The target was a DNA repair ATPase from Pasteurellaceae, possibly a single domain of it.

Target sequence: MNTLAKLLTEAIKQAEQERVKYEEKIKGLNQTILAYQTALNHAKEAIFSSNKKSRNVRFQSSPRQLVAHILKNEPNRWFSTNEITRQTMELDNQPVDDSLPRLHLQTIHSTLNHLVKQSLVEKKLEGKTCYWRLHR

Starting binder: MMTKKERYLEEFRELFEDDLAFLKQLWPDELTEEMAEQLREIALEAFERIMEENPDNLPFGLILAQYAVKELFDATAEKLEEIYEARERGETIH

Computed backbone of the complex, before any changes:
């Protein structure tokens, strides 16, 4: 058996080993997808059981774009979560009461947290209040 | 000395716990400790699997894990608001 045949045999073996590695990755991703589908199905069951209409869009425009507009208009100002939520609702032409809706607050807080992780927004905590500003 | 994956786990946990604390602040009577622990278990499992499936790009894996948790919390918030509204109407929701 010549040297070329030995090299090709080893290359085939290494390619087969790598294929098995990717198959294991796919299995892991399928399990992760199942976990997400389970969480999604739980949310769907909550909606079906409540006789509530389909999920309402909490904002007509993108929350990310609404937040960006507010922060870029006053780039040096620190805003509380409540201030941003109120201003995003006003910008989105929604009625705003003294008491802010919990789902809107959650949407804005989650949006801001993700923008912090993308280095687009700065966060600081003073006491129990979170403040947010455009990342400089 | 912590590994890169362990540092990313700390960063993921900080975001997750902050979001969970905010959910508890908004729905203090609806979010049970059992639900909070179930959310932690789902989030940690998702993090571990996403990071294992992206060994050559851990920062991308972290971003995917954070988006998966955002989806989980958005769905949980709608459930919590439904429980709150049913309680206001005098109904029982499970």

Every structure and outcome here reflects a computed view of the interface, not a laboratory measurement.

## Candidate 1: K70F

In terms of predicted binding, K70F made the binder superior to the starting design and was kept. On the binder's third helix, K70 had lain against target S110 and H114, while F70 rested on S110 in a shifted pose. Binder D74 gained a salt bridge to target R58, and binder E14 replaced E11 as the partner of target K117. Removing a positive charge probably suited this basic surface.

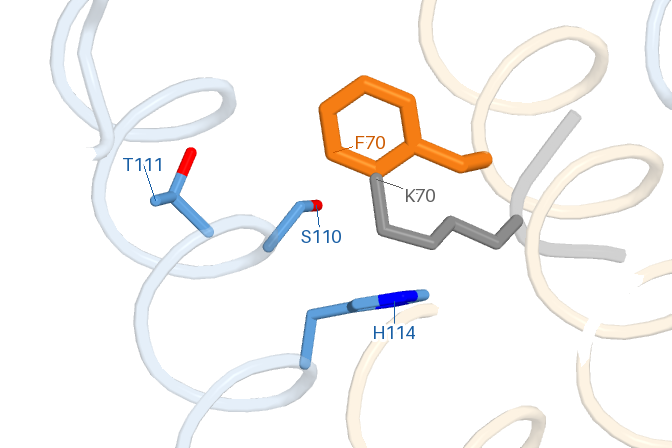
K70F beside target S110, T111 and H114, with the old side chain gray, the new one orange and target residues blue. Each close-up shows one of several predicted models, with close polar atoms joined by dashes; the description keeps to bonds found in a majority of the models.

## Candidate 2: Y67K+Y84F

Y67K+Y84F left predicted affinity about where it was and was not kept. Both positions lay on the third helix. K67 lost the tyrosine's contact with target H114, while F84 still leaned on target R102. Neither that H114 contact nor the hydroxyl of Y84 seemed essential.

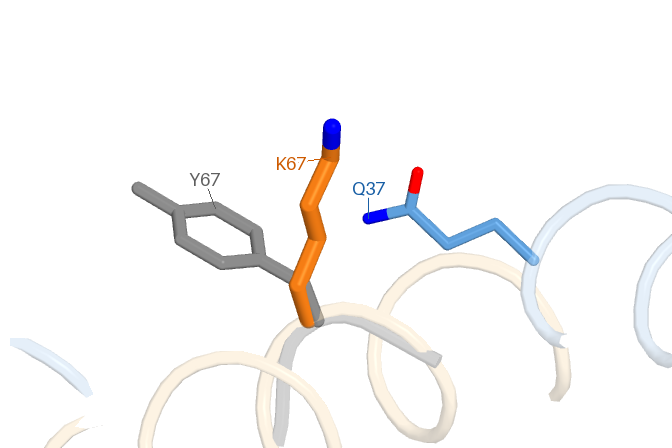
Y67K near target Q37, with the old binder overlaid on the new pose.

## Candidate 3: F22H

F22H, in the binder's first helix, disfavored modelled binding and was dropped. F22 had spanned target L105, Q106 and H109, but histidine reached only H109. The smaller, more polar ring probably covered this partly hydrophobic patch less well, and a new salt bridge from binder E71 to target R55 did not compensate.

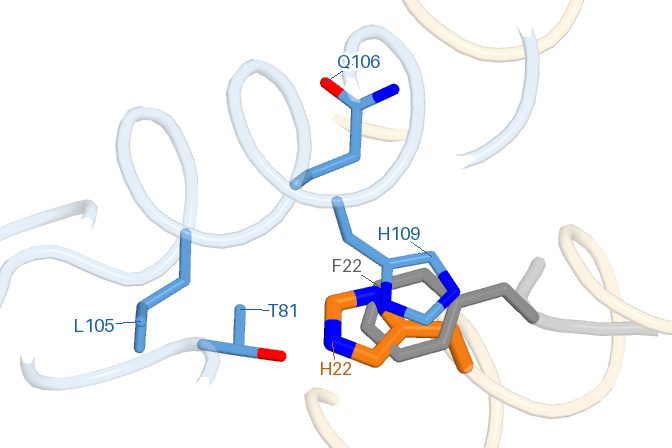
F22H with target T81, L105, Q106 and H109.

## Candidate 4: D19E+D74S

The outcome of D19E+D74S was a predicted gain in binding, and both changes were carried forward. On the first helix, D19 had hydrogen-bonded to target H109 and N113. The longer glutamate kept both bonds and added a hydrogen bond and packing with target S110. On the third helix, S74 gave up the aspartate's salt bridge and backbone hydrogen bond to target R58 and only grazed target Q106. The binder also moved, and its E14 lost target K117. The extra reach of E19 was a plausible cause, but neither change was tested alone.

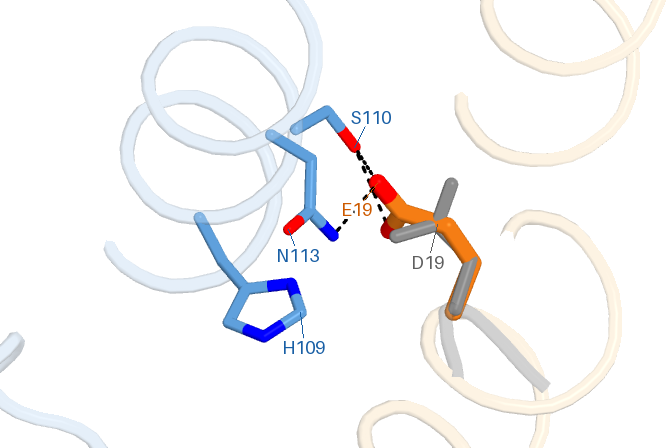
D19E with target H109, S110 and N113, the old binder overlaid on the new pose.

## Candidate 5: F22E

For binding the target, F22E was predicted to be inferior to the best design so far and was set aside. Like histidine, glutamate retained target H109 but lost L105 and Q106. The binder settled differently, gaining contacts through its W27 and S74 but losing the hydrogen bond from its E19 to target H109. Both replacements pointed to a need for a large nonpolar side chain here.

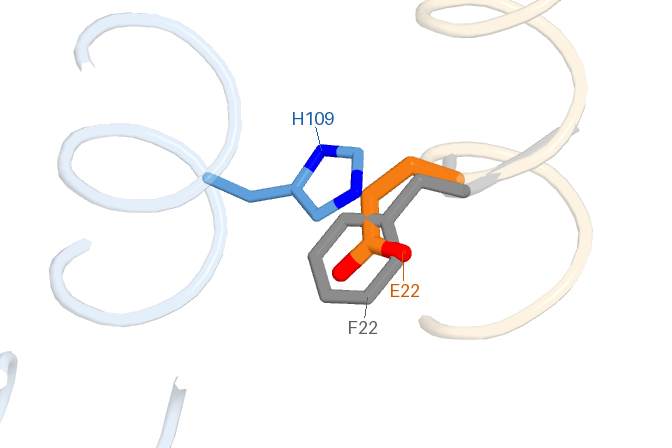
F22E beside target H109, with the old binder overlaid on the new pose.

## Candidate 6: A77F

A77F sharply weakened predicted affinity and was discarded. A77, on the third helix, had sat against target Q106, and with phenylalanine the binder could not be placed reliably. The ring probably needed more room than that close approach allowed.

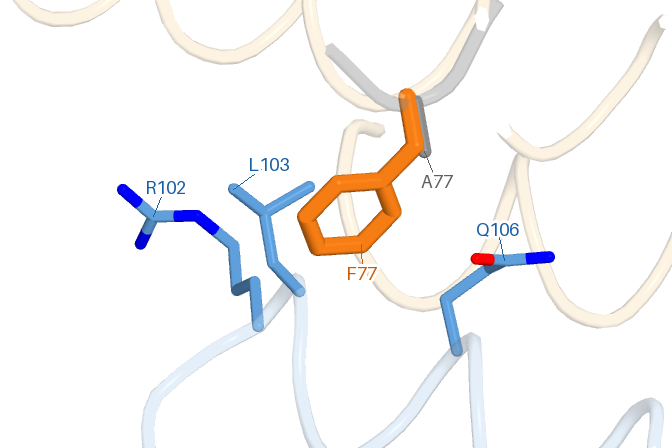
A77F near target R102, L103 and Q106, with the variant overlaid on the earlier pose.

## Candidate 7: A77Y

A77Y strongly disfavored modelled binding and was also discarded. Again, no trustworthy complex emerged once the alanine facing target Q106 became aromatic. A hydroxyl offered no rescue, consistent with bulk being the problem.

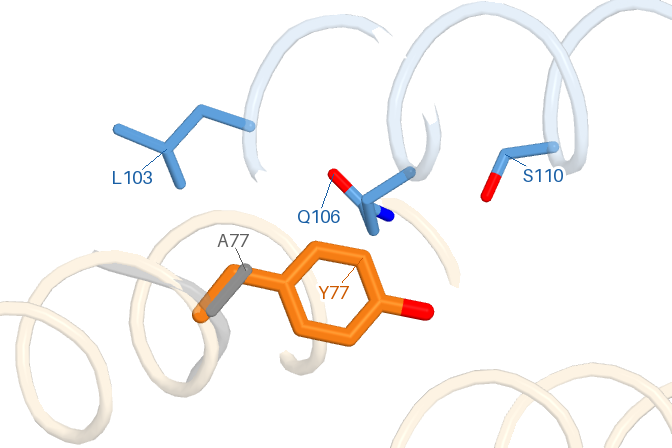
A77Y near target L103, Q106 and S110, with the variant overlaid on the earlier pose.

## Candidate 8: L72G

The outcome of L72G was no real change in predicted binding, so leucine stayed. L72, on the third helix, had made no consistent target contact, and glycine only brushed target Y36 and A39. Binder E11 regained its salt bridge to target K117 without evident benefit.

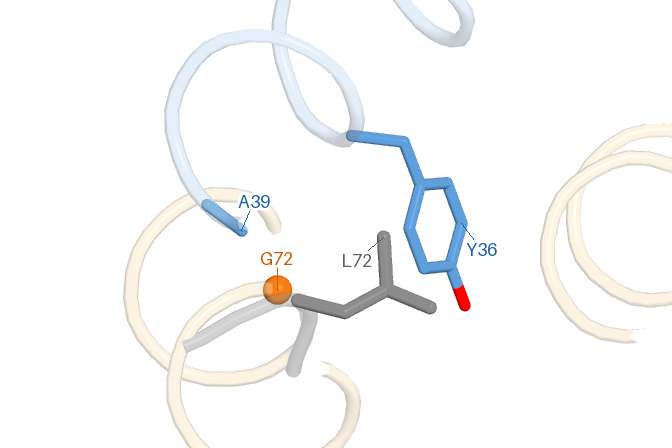
L72G near target Y36 and A39.

## Candidate 9: Y67L

Y67L put the binder on par with the best design so far in predicted binding and was not adopted. By this stage, binder Y67 no longer held a stable target contact. Leucine restored packing against target H114, but that contact again seemed to matter little.

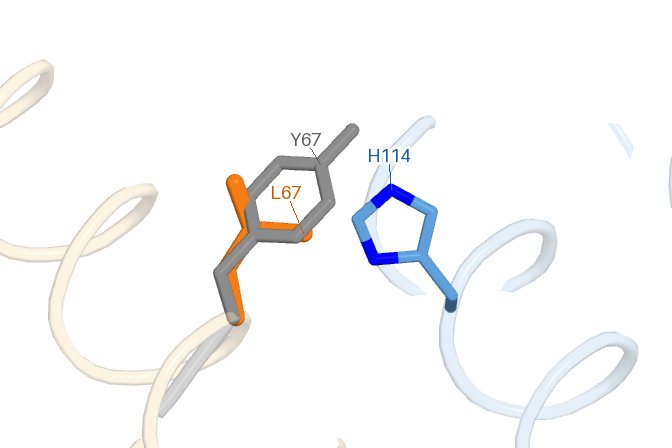
Y67L beside target H114, with the old binder overlaid on the new pose.

## Candidate 10: Q66E

Q66E improved predicted affinity and was carried forward. On the third helix, Q66 had only skimmed target K117, whereas glutamate lay against it and formed a salt bridge. In the adjusted pose, binder E11 also paired with K117, while binder L15 lost touch with it. Since the two side chains are similar in size, the added negative charge was the likely cause.

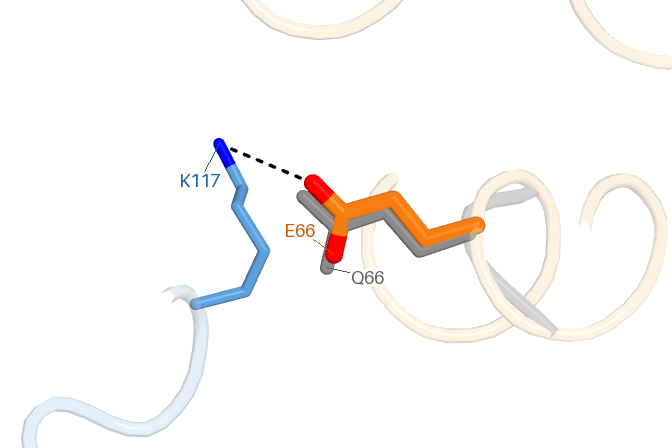
Q66E with target K117, the old binder overlaid on the new pose.

## Candidate 11: E82V

E82V, on the third helix, had a neutral influence on modelled binding and was not kept. E82 had grazed target F48, and valine made no lasting contact. The binder repositioned so that its A46, Y67 and E71 met target Y36, A43 and A39, respectively, to no apparent advantage.

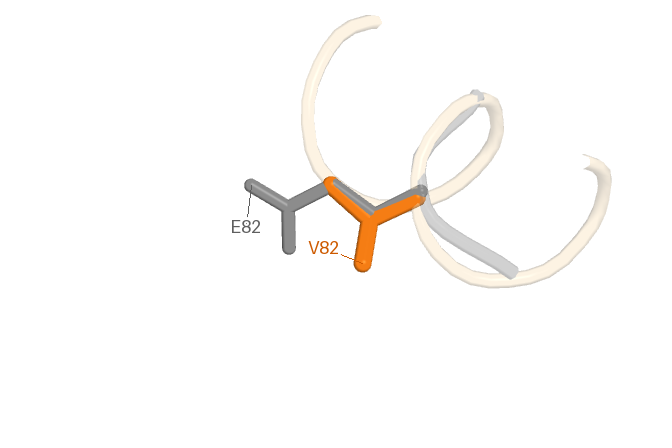
E82V with the old binder overlaid on the new pose and no target residue close enough to draw.

## Candidate 12: A46S

A46S produced no real change in predicted binding, and alanine stayed. Neither residue at this second-helix position engaged the target consistently, so the hydroxyl apparently found no partner there, despite some movement of the binder.

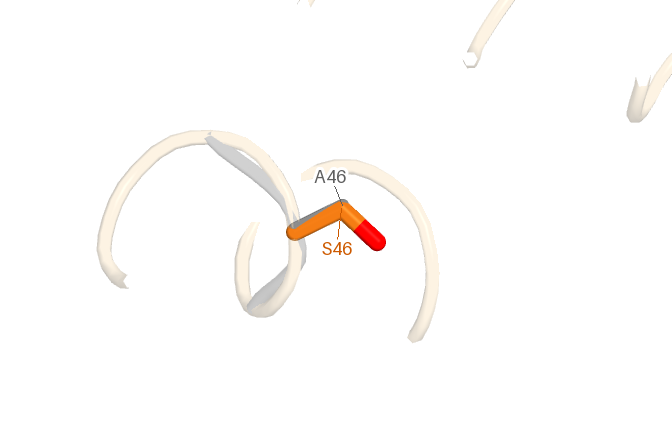
A46S with the old binder overlaid on the new pose and no target residue near enough to show.

## Candidate 13: L26R

In predicted binding, L26R was far inferior to the best design so far and was dropped. L26, on the first helix, had nestled against target R102, L105 and Q106. In an altered pose, arginine kept the first two contacts and had a backbone hydrogen bond with R102, but lost Q106. It probably fitted the patch less well than leucine, and its charge may have repelled R102.

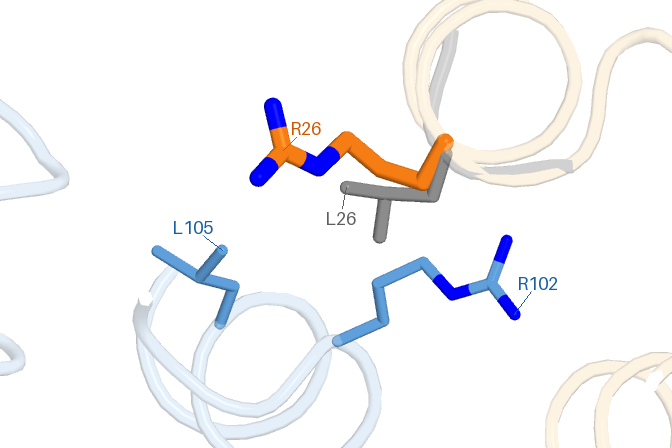
L26R with target R102 and L105, the old binder overlaid on the new pose.

## Candidate 14: E66Q+E82D

E66Q+E82D weakened predicted affinity and was not kept. Binder Q66 still touched target K117 but could not form the salt bridge, and D82 lost the faint contact with target F48. As the binder moved, its L15 regained K117 and its D18 lost a hydrogen bond to target H109. Position 66 was the likelier cause, since Q66E alone had helped and position 82 had tolerated valine.

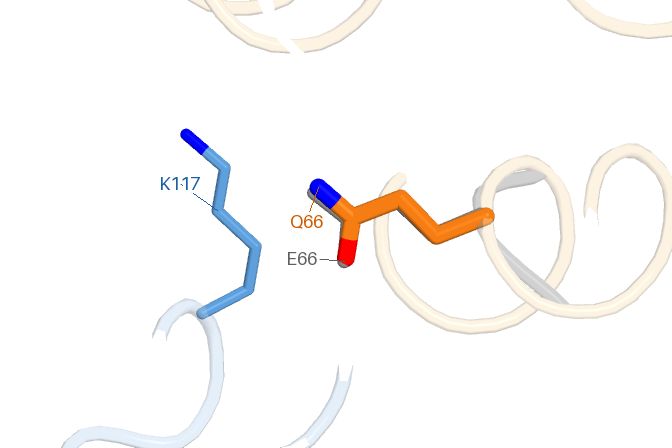
E66Q beside target K117, with the old binder overlaid on the new pose.

## Candidate 15: F73M

F73M, on the third helix, favored modelled binding and was carried forward. Phenylalanine and methionine each made only glancing contact with target Q106, so the contacts did not explain the gain. The pose did change, and the flexible side chain may have let the binder settle better.

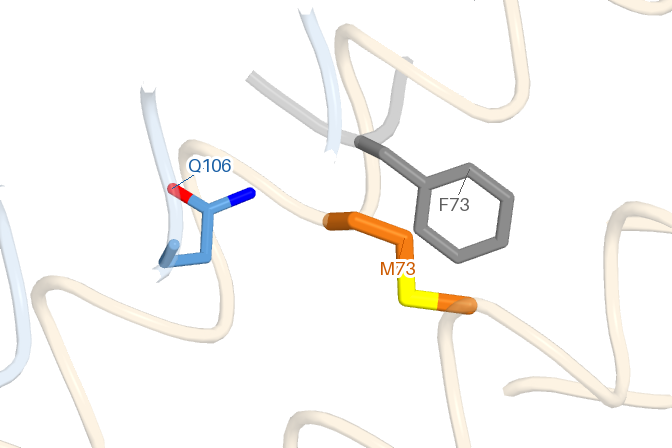
F73M near target Q106.

## Candidate 16: L26E+E34L

The outcome of L26E+E34L was a predicted loss of binding, and the pair was dropped. Binder E26 contacted target R102, including through a backbone hydrogen bond, but lost L105 and Q106. Position 34, on the second helix, stayed clear of the target, while binder E19 regained a hydrogen bond to target H109. Although L26E was not tested alone, this result and L26R together suggested that neither charge could replace leucine's nonpolar packing.

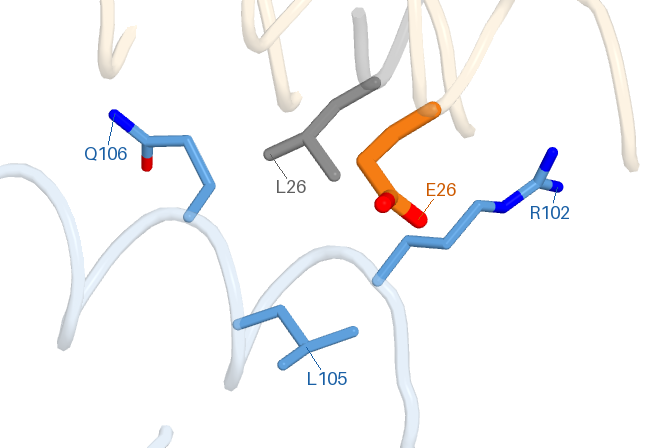
L26E with target R102, L105 and Q106.

## Candidate 17: W27E+L64F

W27E+L64F left the binder far inferior to the best design so far in predicted binding and was discarded. W27, in the loop after the first helix, had covered target R102 and L103, while L64, on the third helix, had no regular target contact. The variant yielded no dependable complex. Losing the broad tryptophan ring was a plausible cause, but F64 could also have disturbed the binder's fold.

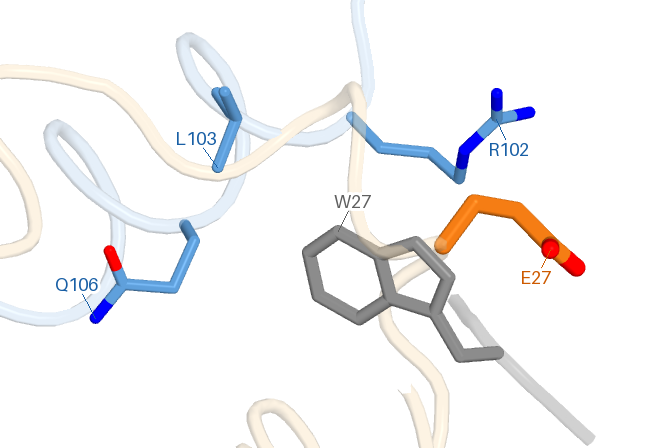
W27E near target R102, L103 and Q106, with the variant overlaid on the earlier pose.

## Candidate 18: R49Q+S74Q

R49Q+S74Q left predicted affinity essentially unchanged and was not adopted. On the second helix, Q49 lost the arginine's slight contact with target T32. Binder Q74 brushed target R55 and N56 as well as Q106. With the binder repositioned, its E19 bonded to target H109 and its E71 paired with target R55, without net benefit. Both changed positions appeared peripheral.

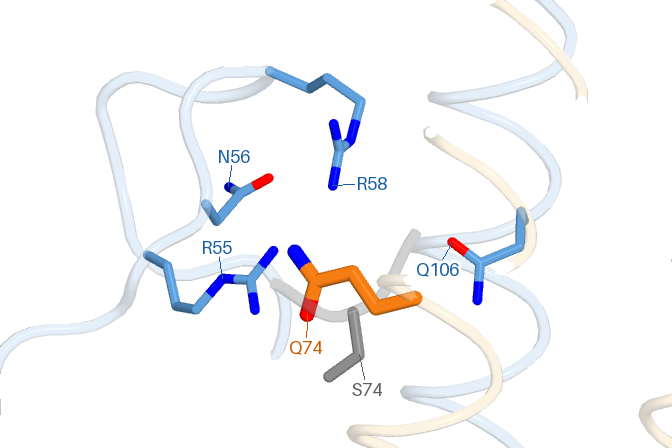
S74Q with target R55, N56, R58 and Q106.

## Candidate 19: E11F

E11F, on the first helix, had a neutral influence on modelled binding and was not kept. The salt bridge to target K117 gave way to a light touch. Binder E19 gained a hydrogen bond to target H109, and binder I42 met target Y36. These contacts may have compensated, or binder E66 may have sufficed as a partner for K117.

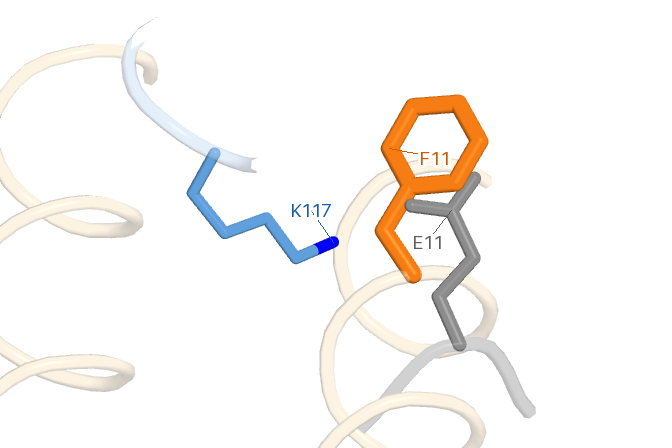
E11F beside target K117.

## What the predictions favored

The best design overall was candidate 15, carrying D19E+Q66E+K70F+F73M+D74S. Its interface was modelled with confidence, and its predicted binding was far better than that of the starting design.

Final binder: MMTKKERYLEEFRELFEDELAFLKQLWPDELTEEMAEQLREIALEAFERIMEENPDNLPFGLILAEYAVFELMSATAEKLEEIYEARERGETIH

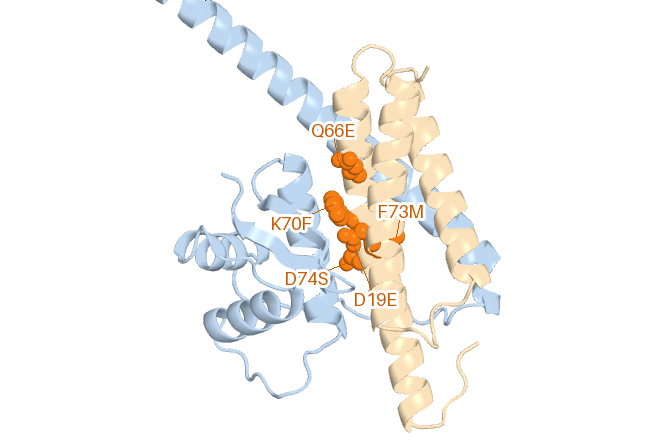
The whole final complex, with the target pale blue, the binder pale orange and side chains that differ from the start as orange spheres.

The predictions favored a binder whose first and third helices covered the target's helical surface from R102 to K117. One end called for hydrophobic side chains: binder F22 and L26 over target L105 and Q106, and probably W27 over R102 and L103. Binder position 77, close against target Q106, suited a small alanine. Further along, phenylalanine was preferred to lysine at binder position 70, finally contacting target S110, N113 and H114. Methionine was preferred at 73 for reasons the contacts left unclear.

Acidic side chains suited the target's polar and basic residues. The clearest evidence was for binder E66 against target K117. Binder E19, introduced together with S74, hydrogen-bonded to target S110 and N113. Binder D18 bonded to target H109, N113 and K123, while binder E78 and E81 paired with target R58 and R102, though these three were never varied. Binder positions 11, 46, 67, 72 and 82 tolerated substitutions with little effect.

The predictions argued against polar or charged residues at binder positions 22 and 26, aromatic bulk at 77, loss of the negative charge at 66, and the W27E+L64F pair.